Substitutions in a nanobody modelled against an EthD family reductase

The target was an EthD family reductase from Catalinimonas, possibly a single domain of the full protein. The site lay across a largely helical stretch from T70 to N82, a loop bearing M91, E92 and T94, and strand residues Y95, A96 and M98.

Target sequence: MSKVVFIIFRKAGFSHEDCIAELRSDRHISIVSKVKGLNKEILNDVKPNANPNAPDAIGELWFDHDEAMTLAMSSPEMVAANEDASTFLDMEKTYAVMVDEYDNMG

Starting nanobody (VHH): QVQLVQSGGGLVQAGGSLRLSCAASVRDVTLIVMGWYRQAPGKQRELVADIFFDGITKYADSGKGRFTISRDNAKNTVYLQMNRLKPEDTAVYYCHALDMLKFGKRAWGQGTQVTVSS

In silico complex, binder last:
Amino acid sequence: MSKVVFIIFRKAGFSHEDCIAELRSDRHISIVSKVKGLNKEILNDVKPNANPNAPDAIGELWFDHDEAMTLAMSSPEMVAANEDASTFLDMEKTYAVMVDEYDNMG
Amino acid sequence: QVQLVQSGGGLVQAGGSLRLSCAASVRDVTLIVMGWYRQAPGKQRELVADIFFDGITKYADSGKGRFTISRDNAKNTVYLQMNRLKPEDTAVYYCHALDMLKFGKRAWGQGTQVTVSS
């Protein structure tokens, strides 16, 4: 399985709680669910902390393999999801990374 | 940080053809959308054509059937073939691109003048 990890920052004028509510909204979820090859979507609501650089959320989109992930991230459905997100996320600060996962205890 | 370098353009008679190209200088990113906008004097910048990394295309009505967009993903280069040009196509044409991993800004090329004489 392959995943892309989103480091998510709220748009100016949104509270943390409003940003999480938008990410969890039926509107946003229904748009993201149209992304082809998506196996699961995980939202990590970042707990309160003193770090001024901490994001509001860490999102995860999971795919069968790297090729499926690259096609999905480069699709019109993903662009539509990003357009919806732009209404409540800071798109200058928000970014994504593709990761390799190592289970050091497994 | 993506830099877009345009080539092509110039003066052509009505009914003629031009081919624009635009190459991204960064090779280690996936550009999810590349394409063109154009701006005639006194007008807002308007979409001409987009092409997605997966090959799906979108065309504005004004150039539909006359303009063809294509891309070479290995080179991050996009091409616009413009056929049966009309004086109304006269504008500055701007290449643009979006990065798969950065969401906040569209990169823009320097612009190229296309002039179609009657």

All structures were generated by a model, and all binding effects were predicted by scoring them, not measured. Numbering ran sequentially along each chain, without an antibody scheme, and every substitution was in the nanobody.

In the starting design, the first lead, CDR1 residue I32 lay against target S74, and CDR2 residues F52 and I56 met the surface around target P76. In CDR3, M100 rested on target M73, F103 sat among target F6, N82, M91 and T94 to A96, and L101 and G104 formed main-chain hydrogen bonds with target A96 and M91, respectively.

Candidate 1, with F53W, F103V and G104I, ranked lower than the start. The model could not place it reliably, so its contacts were unknown. Valine offered less surface than F103, and a branched side chain at 104 may have hindered the backbone bond to target M91.

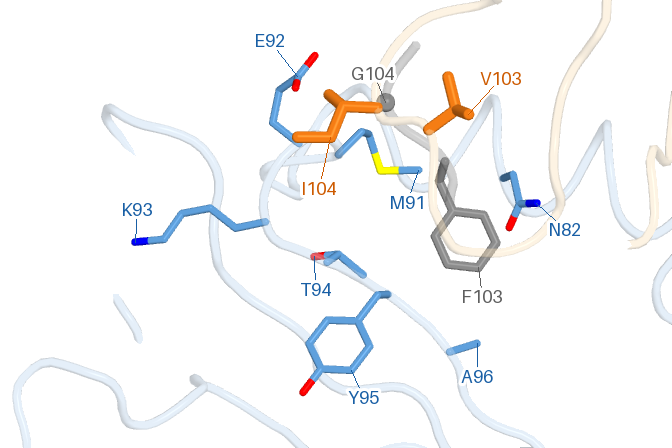
F103V and G104I laid onto the earlier pose near target N82, M91 and Y95, with old side chains gray, new ones orange and target residues blue. Each close-up shows one of several predicted models, with close polar atoms joined by dashes; the discussion ignores those that don't recur across predictions.

Candidate 2 combined D54R with G104P and was less likely to bind, by the model. Its pose was also uncertain. D54 had only grazed target L71 and S74, whereas proline, lacking an amide hydrogen, could have disrupted the bond between position 104 and target M91.

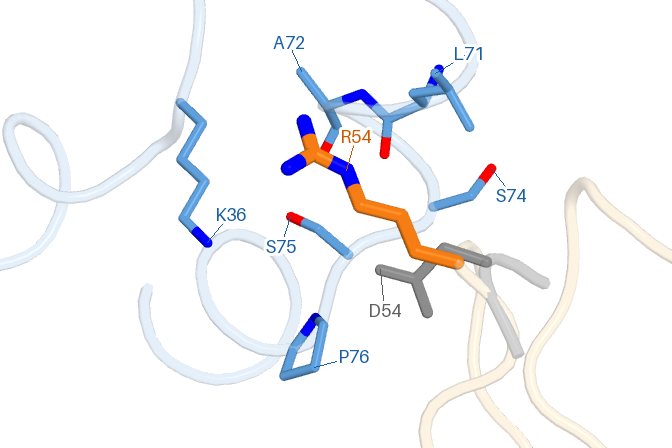
D54R laid onto the earlier pose near target L71, S74 and S75.

Candidate 3, carrying F52Y, F53G and K102R, was predicted to bind much more tightly and became the current lead. Y52 retained the contacts with target S75, P76 and V79, and R102 brushed target M91 and T94. Where F53 had scarcely reached the target, G53 formed a main-chain hydrogen bond with its S74. Removing the ring plausibly let CDR2 approach more closely, although the substitutions were not tested separately.

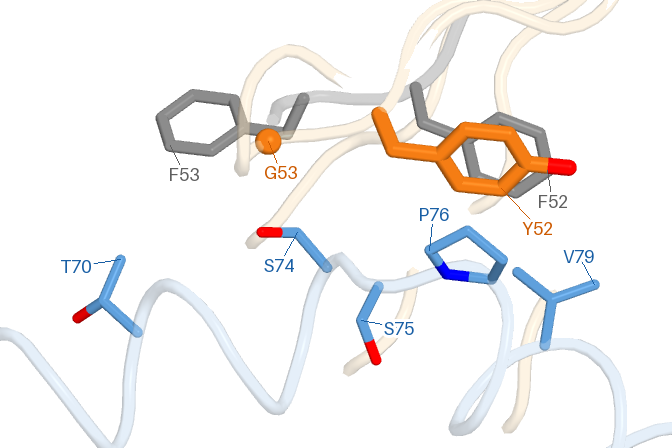
F52Y and F53G with target S74, S75, P76 and V79.

In candidate 4, Y52V, G53N and F103W were predicted to be strongly deleterious. No dependable pose emerged. Possible causes were the loss of the ring over target P76, a side chain crowding target S74, or excess bulk beside target M91.

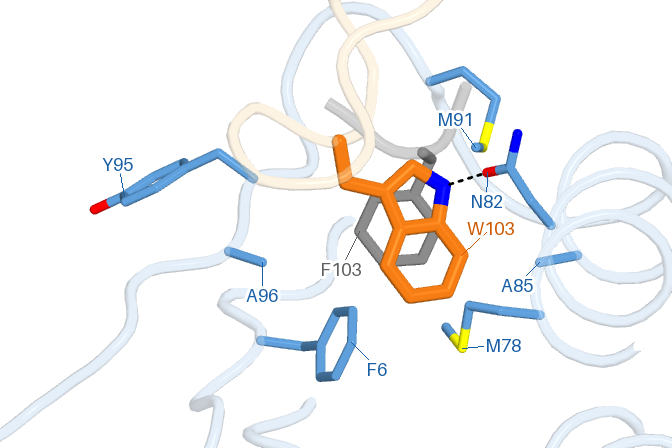
F103W with target F6, N82, M91 and Y95.

Candidate 5 introduced D54Y, L98K and R102E, which together were predicted to be neutral, and it was not kept. Y54 replaced an acid near target E77 with a ring against target T70 and L71. K98 traded contact with target V79 for a salt bridge to target E83, and E102 grazed target Y95. The nanobody's K105 lost its salt bridge to target E92, so gains and losses may have cancelled.

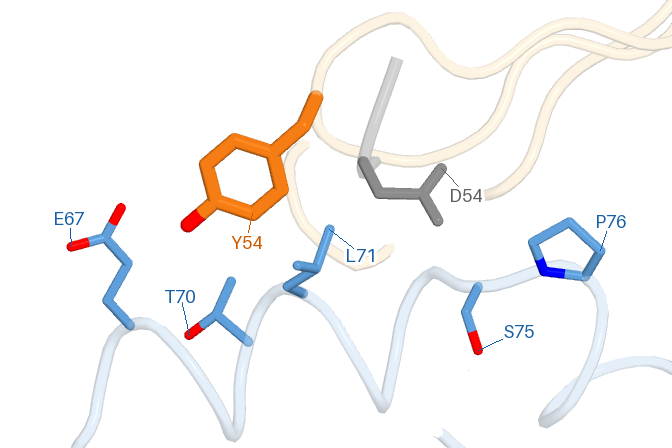
D54Y with target T70, L71 and S75.

Candidate 6, with I56S and F103P, was superior by the score and became the current lead. Both residues touched less of the target: S56 only skimmed its P76, and P103 kept just its N82 and M91. However, G104 recovered the backbone bond to target M91, which the previous lead lacked. Proline may have stiffened CDR3 in a shape suited to that bond.

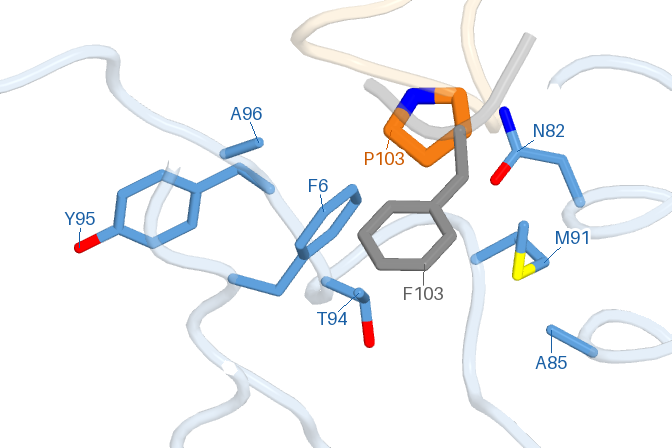
F103P with target F6, N82, M91 and Y95.

Candidate 7 carried S56N and L101E and was predicted to bind more weakly. N56 pressed closer to target P76, while E101 preserved both the packing and the backbone bond at target A96. The contacts did not explain the decline, though a carboxylate on this nonpolar strand could have been costly to desolvate.

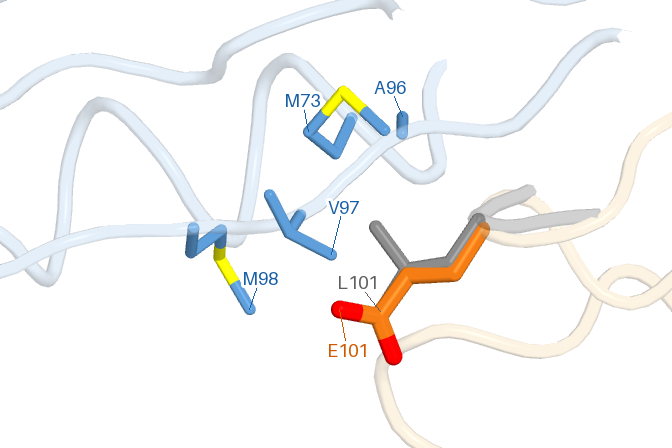
L101E with target M73, A96 and M98.

With L31F, Y52W and S56Q, candidate 8 ranked far lower. F31 added target M69 and M73 to the leucine's partners, target T70 and M98, and Q56 lay against target P76. W52 gained target S74 but lost V79. The larger side chains may have fitted poorly despite touching more.

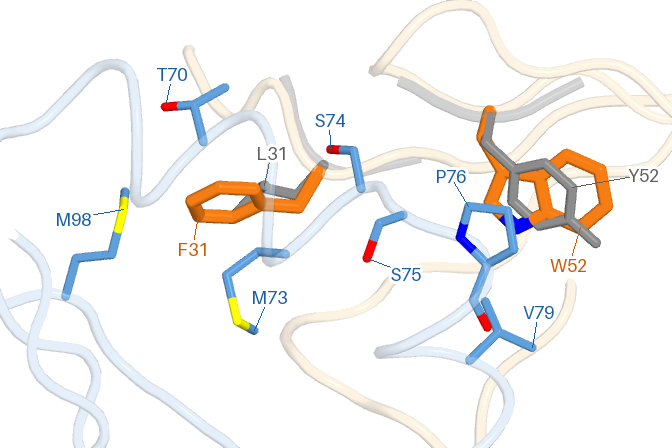
Y52W and L31F with target M73, P76, V79 and M98.

Candidate 9, bearing L31N, D54E and S56A, was inferior by the score. N31 kept target T70 but lost M98, a methionine presumably better matched by leucine. E54 grazed target L71, A56 made no lasting contact, and the nanobody's P103 lost target N82.

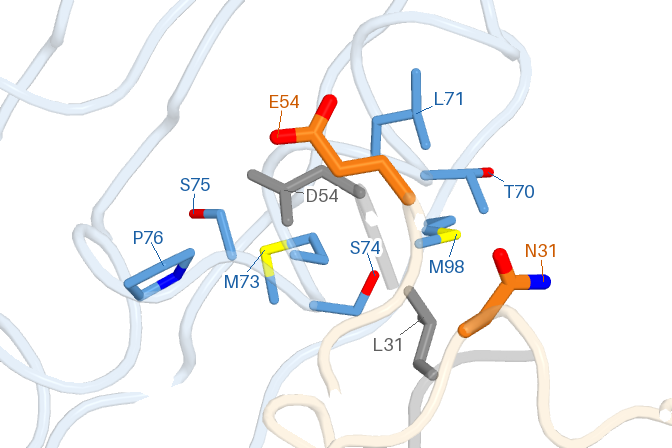
L31N and D54E with target T70, L71 and M98.

L31V, V33Q and S56L made candidate 10 much less likely to bind, by the model. The shorter V31 lost target T70 and hardly reached M98, while Q33 kept only a faint contact with target V79. L56 restored hydrophobic packing on target P76, which did not rescue the combination.

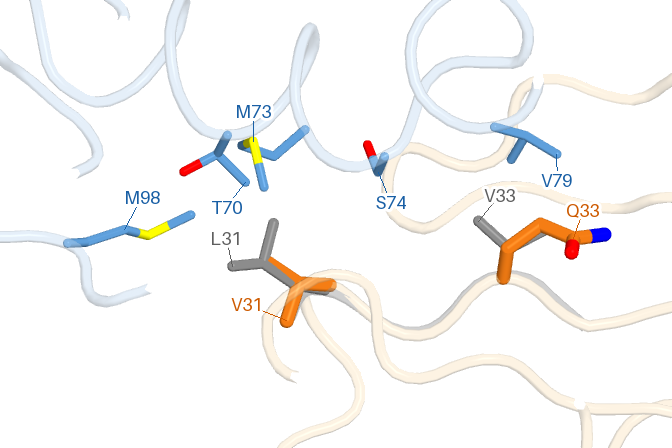
L31V and V33Q with target T70, V79 and M98.

Candidate 11 combined Y52F, L98Y and P103R and was predicted to bind far more weakly. F52 kept the tyrosine's contacts. Y98 and R103 both hydrogen-bonded to target N82, and R103 also reached target F6 and T94. Yet G104 lost its bond to target M91, suggesting that the new side-chain contacts came at the expense of the backbone fit.

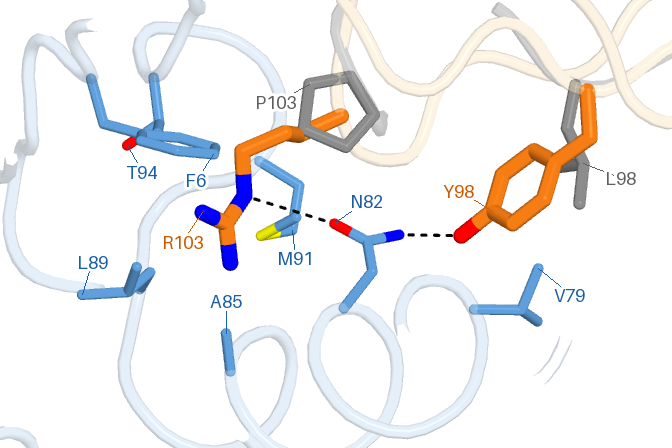
P103R and L98Y with target F6, V79, N82 and M91.

Candidate 12, with D54K, S56A and L101Y, was markedly inferior by the score. K54 removed the like charge near target E77 and lay on target L71, while A56 lost touch with the target. Y101 extended from target A96 to V97 and M98, but L31 lost target M98 and Y52 lost target V79. The added ring may have displaced neighbouring loops.

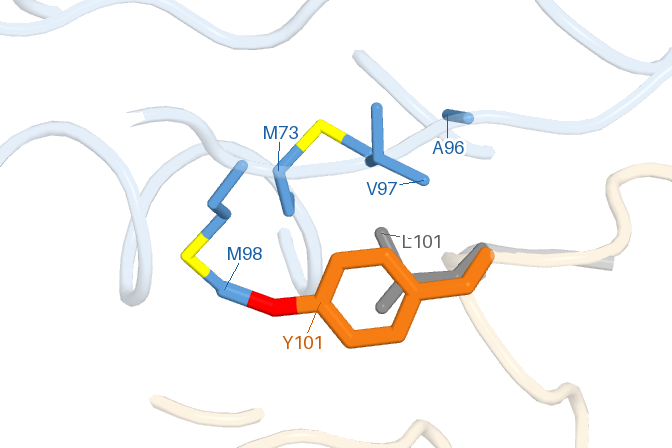
L101Y with target A96, V97 and M98.

Y52V, D54L and M100F were predicted to be highly deleterious in candidate 13. The model settled on no convincing pose. M100 had nestled among target M73, M78 and V79, where a rigid ring might not fit, and valine again removed the aromatic cover over target P76.

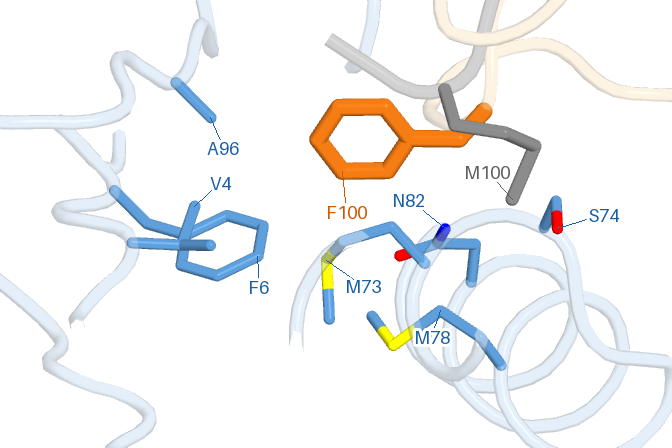
M100F with target M73, M78 and N82.

Candidate 14 carried L31H and V33F and ranked lower. H31 kept target M98 but lost T70, and F33 leaned more firmly on target V79. The more polar histidine may have been a poorer match for this patch than leucine.

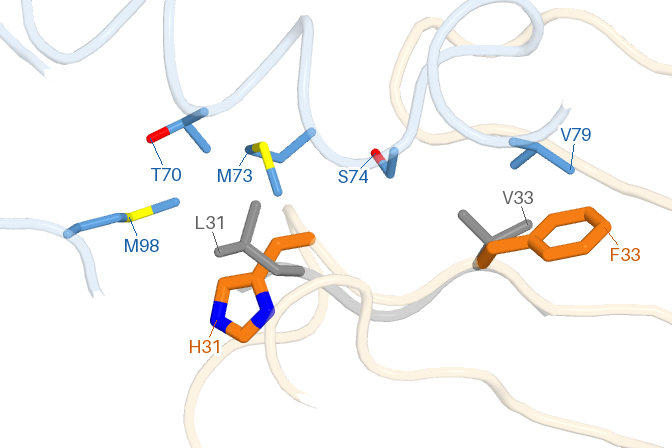
L31H and V33F with target T70, V79 and M98.

Candidate 15, with G53H, L98V and G104S, was far less likely to bind, by the model. H53 and S104 still touched target S74 and M91, respectively, but both main-chain hydrogen bonds disappeared, and V98 no longer reached target V79. Glycine probably allowed an approach or conformation that these residues could not reproduce.

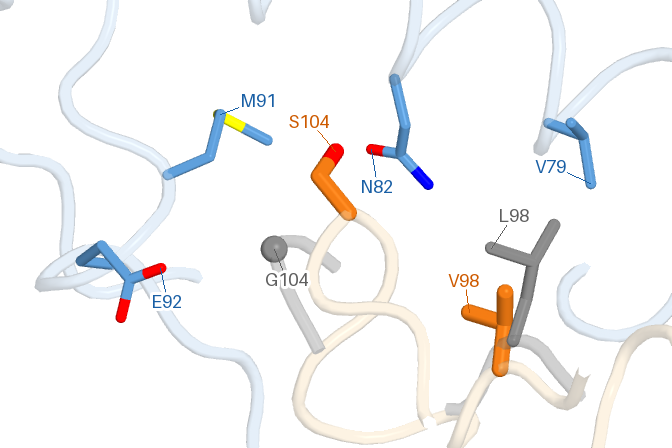
G104S and L98V with target V79, N82 and M91.

In candidate 16, T30L, I32Y and K105Y were predicted to be beneficial, making it the current lead. Where T30 had grazed target T70, L30 packed against it and formed a backbone hydrogen bond to target S74. Y32 newly brushed that serine, and Y105 lay against target E92 in place of the salt bridge. G53 gained further bonding to target S74, and D54 settled onto target L71 and S75, suggesting a snugger fit along the helix, although L31 lost target T70.

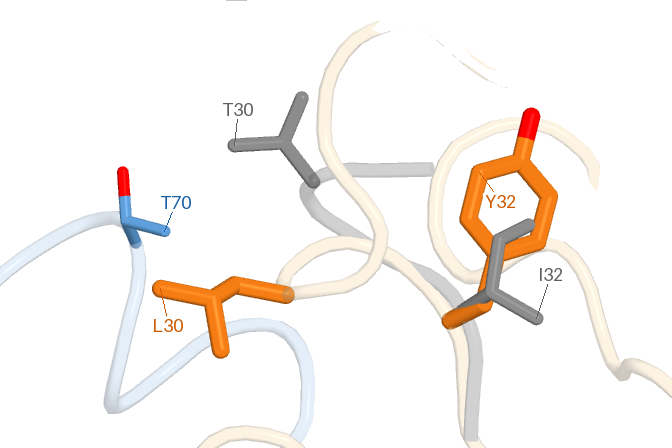
T30L and I32Y with target T70.

Candidate 17 introduced L30I, G53N and Y105D and ranked much lower. I30 and D105 made no persistent target contacts, the aspartate perhaps being repelled by target E92. N53 kept the main-chain bond to target S74 but lost the additional one, and D54 lost target L71 and S75.

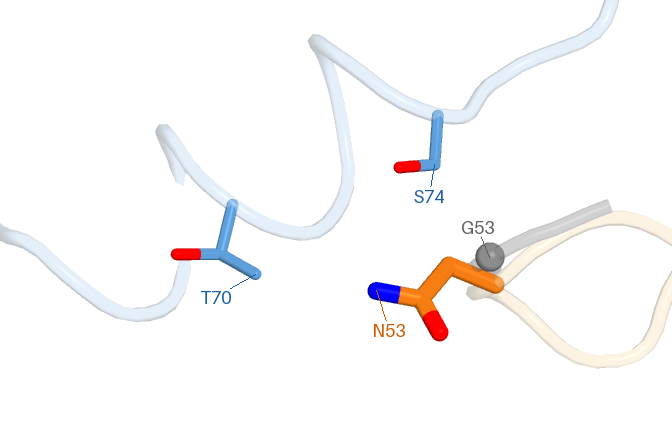
G53N with target T70 and S74.

The best design overall was candidate 16, which was far superior to the start by the score and had a confidently predicted interface. It carried T30L, I32Y, F52Y, F53G, I56S, K102R, F103P and K105Y.

Final nanobody: QVQLVQSGGGLVQAGGSLRLSCAASVRDVLLYVMGWYRQAPGKQRELVADIYGDGSTKYADSGKGRFTISRDNAKNTVYLQMNRLKPEDTAVYYCHALDMLRPGYRAWGQGTQVTVSS

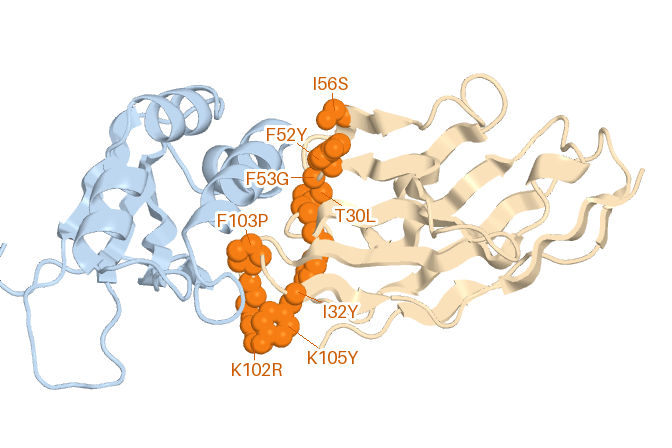
The final complex, with the target pale blue, the nanobody pale orange and side chains differing from the start as orange spheres.

The predictions favored a close backbone fit, with hydrogen bonds from nanobody positions 30 and 53 to target S74, 101 to target A96, and 104 to target M91. Around these, they favored leucines at 30, 31 and 101 against target T70, M98 and A96, tyrosine at 52 over target S75, P76 and V79, and flexible methionine at 100 among target M73, M78 and V79. Glycine at 53 and 104, proline at 103, a small serine at 56 and tyrosine at 105 beside target E92 completed the preferred pattern.

The predictions disfavored combinations that replaced either glycine, put valine or tryptophan at 52, changed L31, or introduced an acid at 101 or 105. Extra bulk often added contacts without improving the rank, and removing the like charge at 54 never brought a net gain. Because substitutions always came in groups, these preferences remained inferences about individual positions.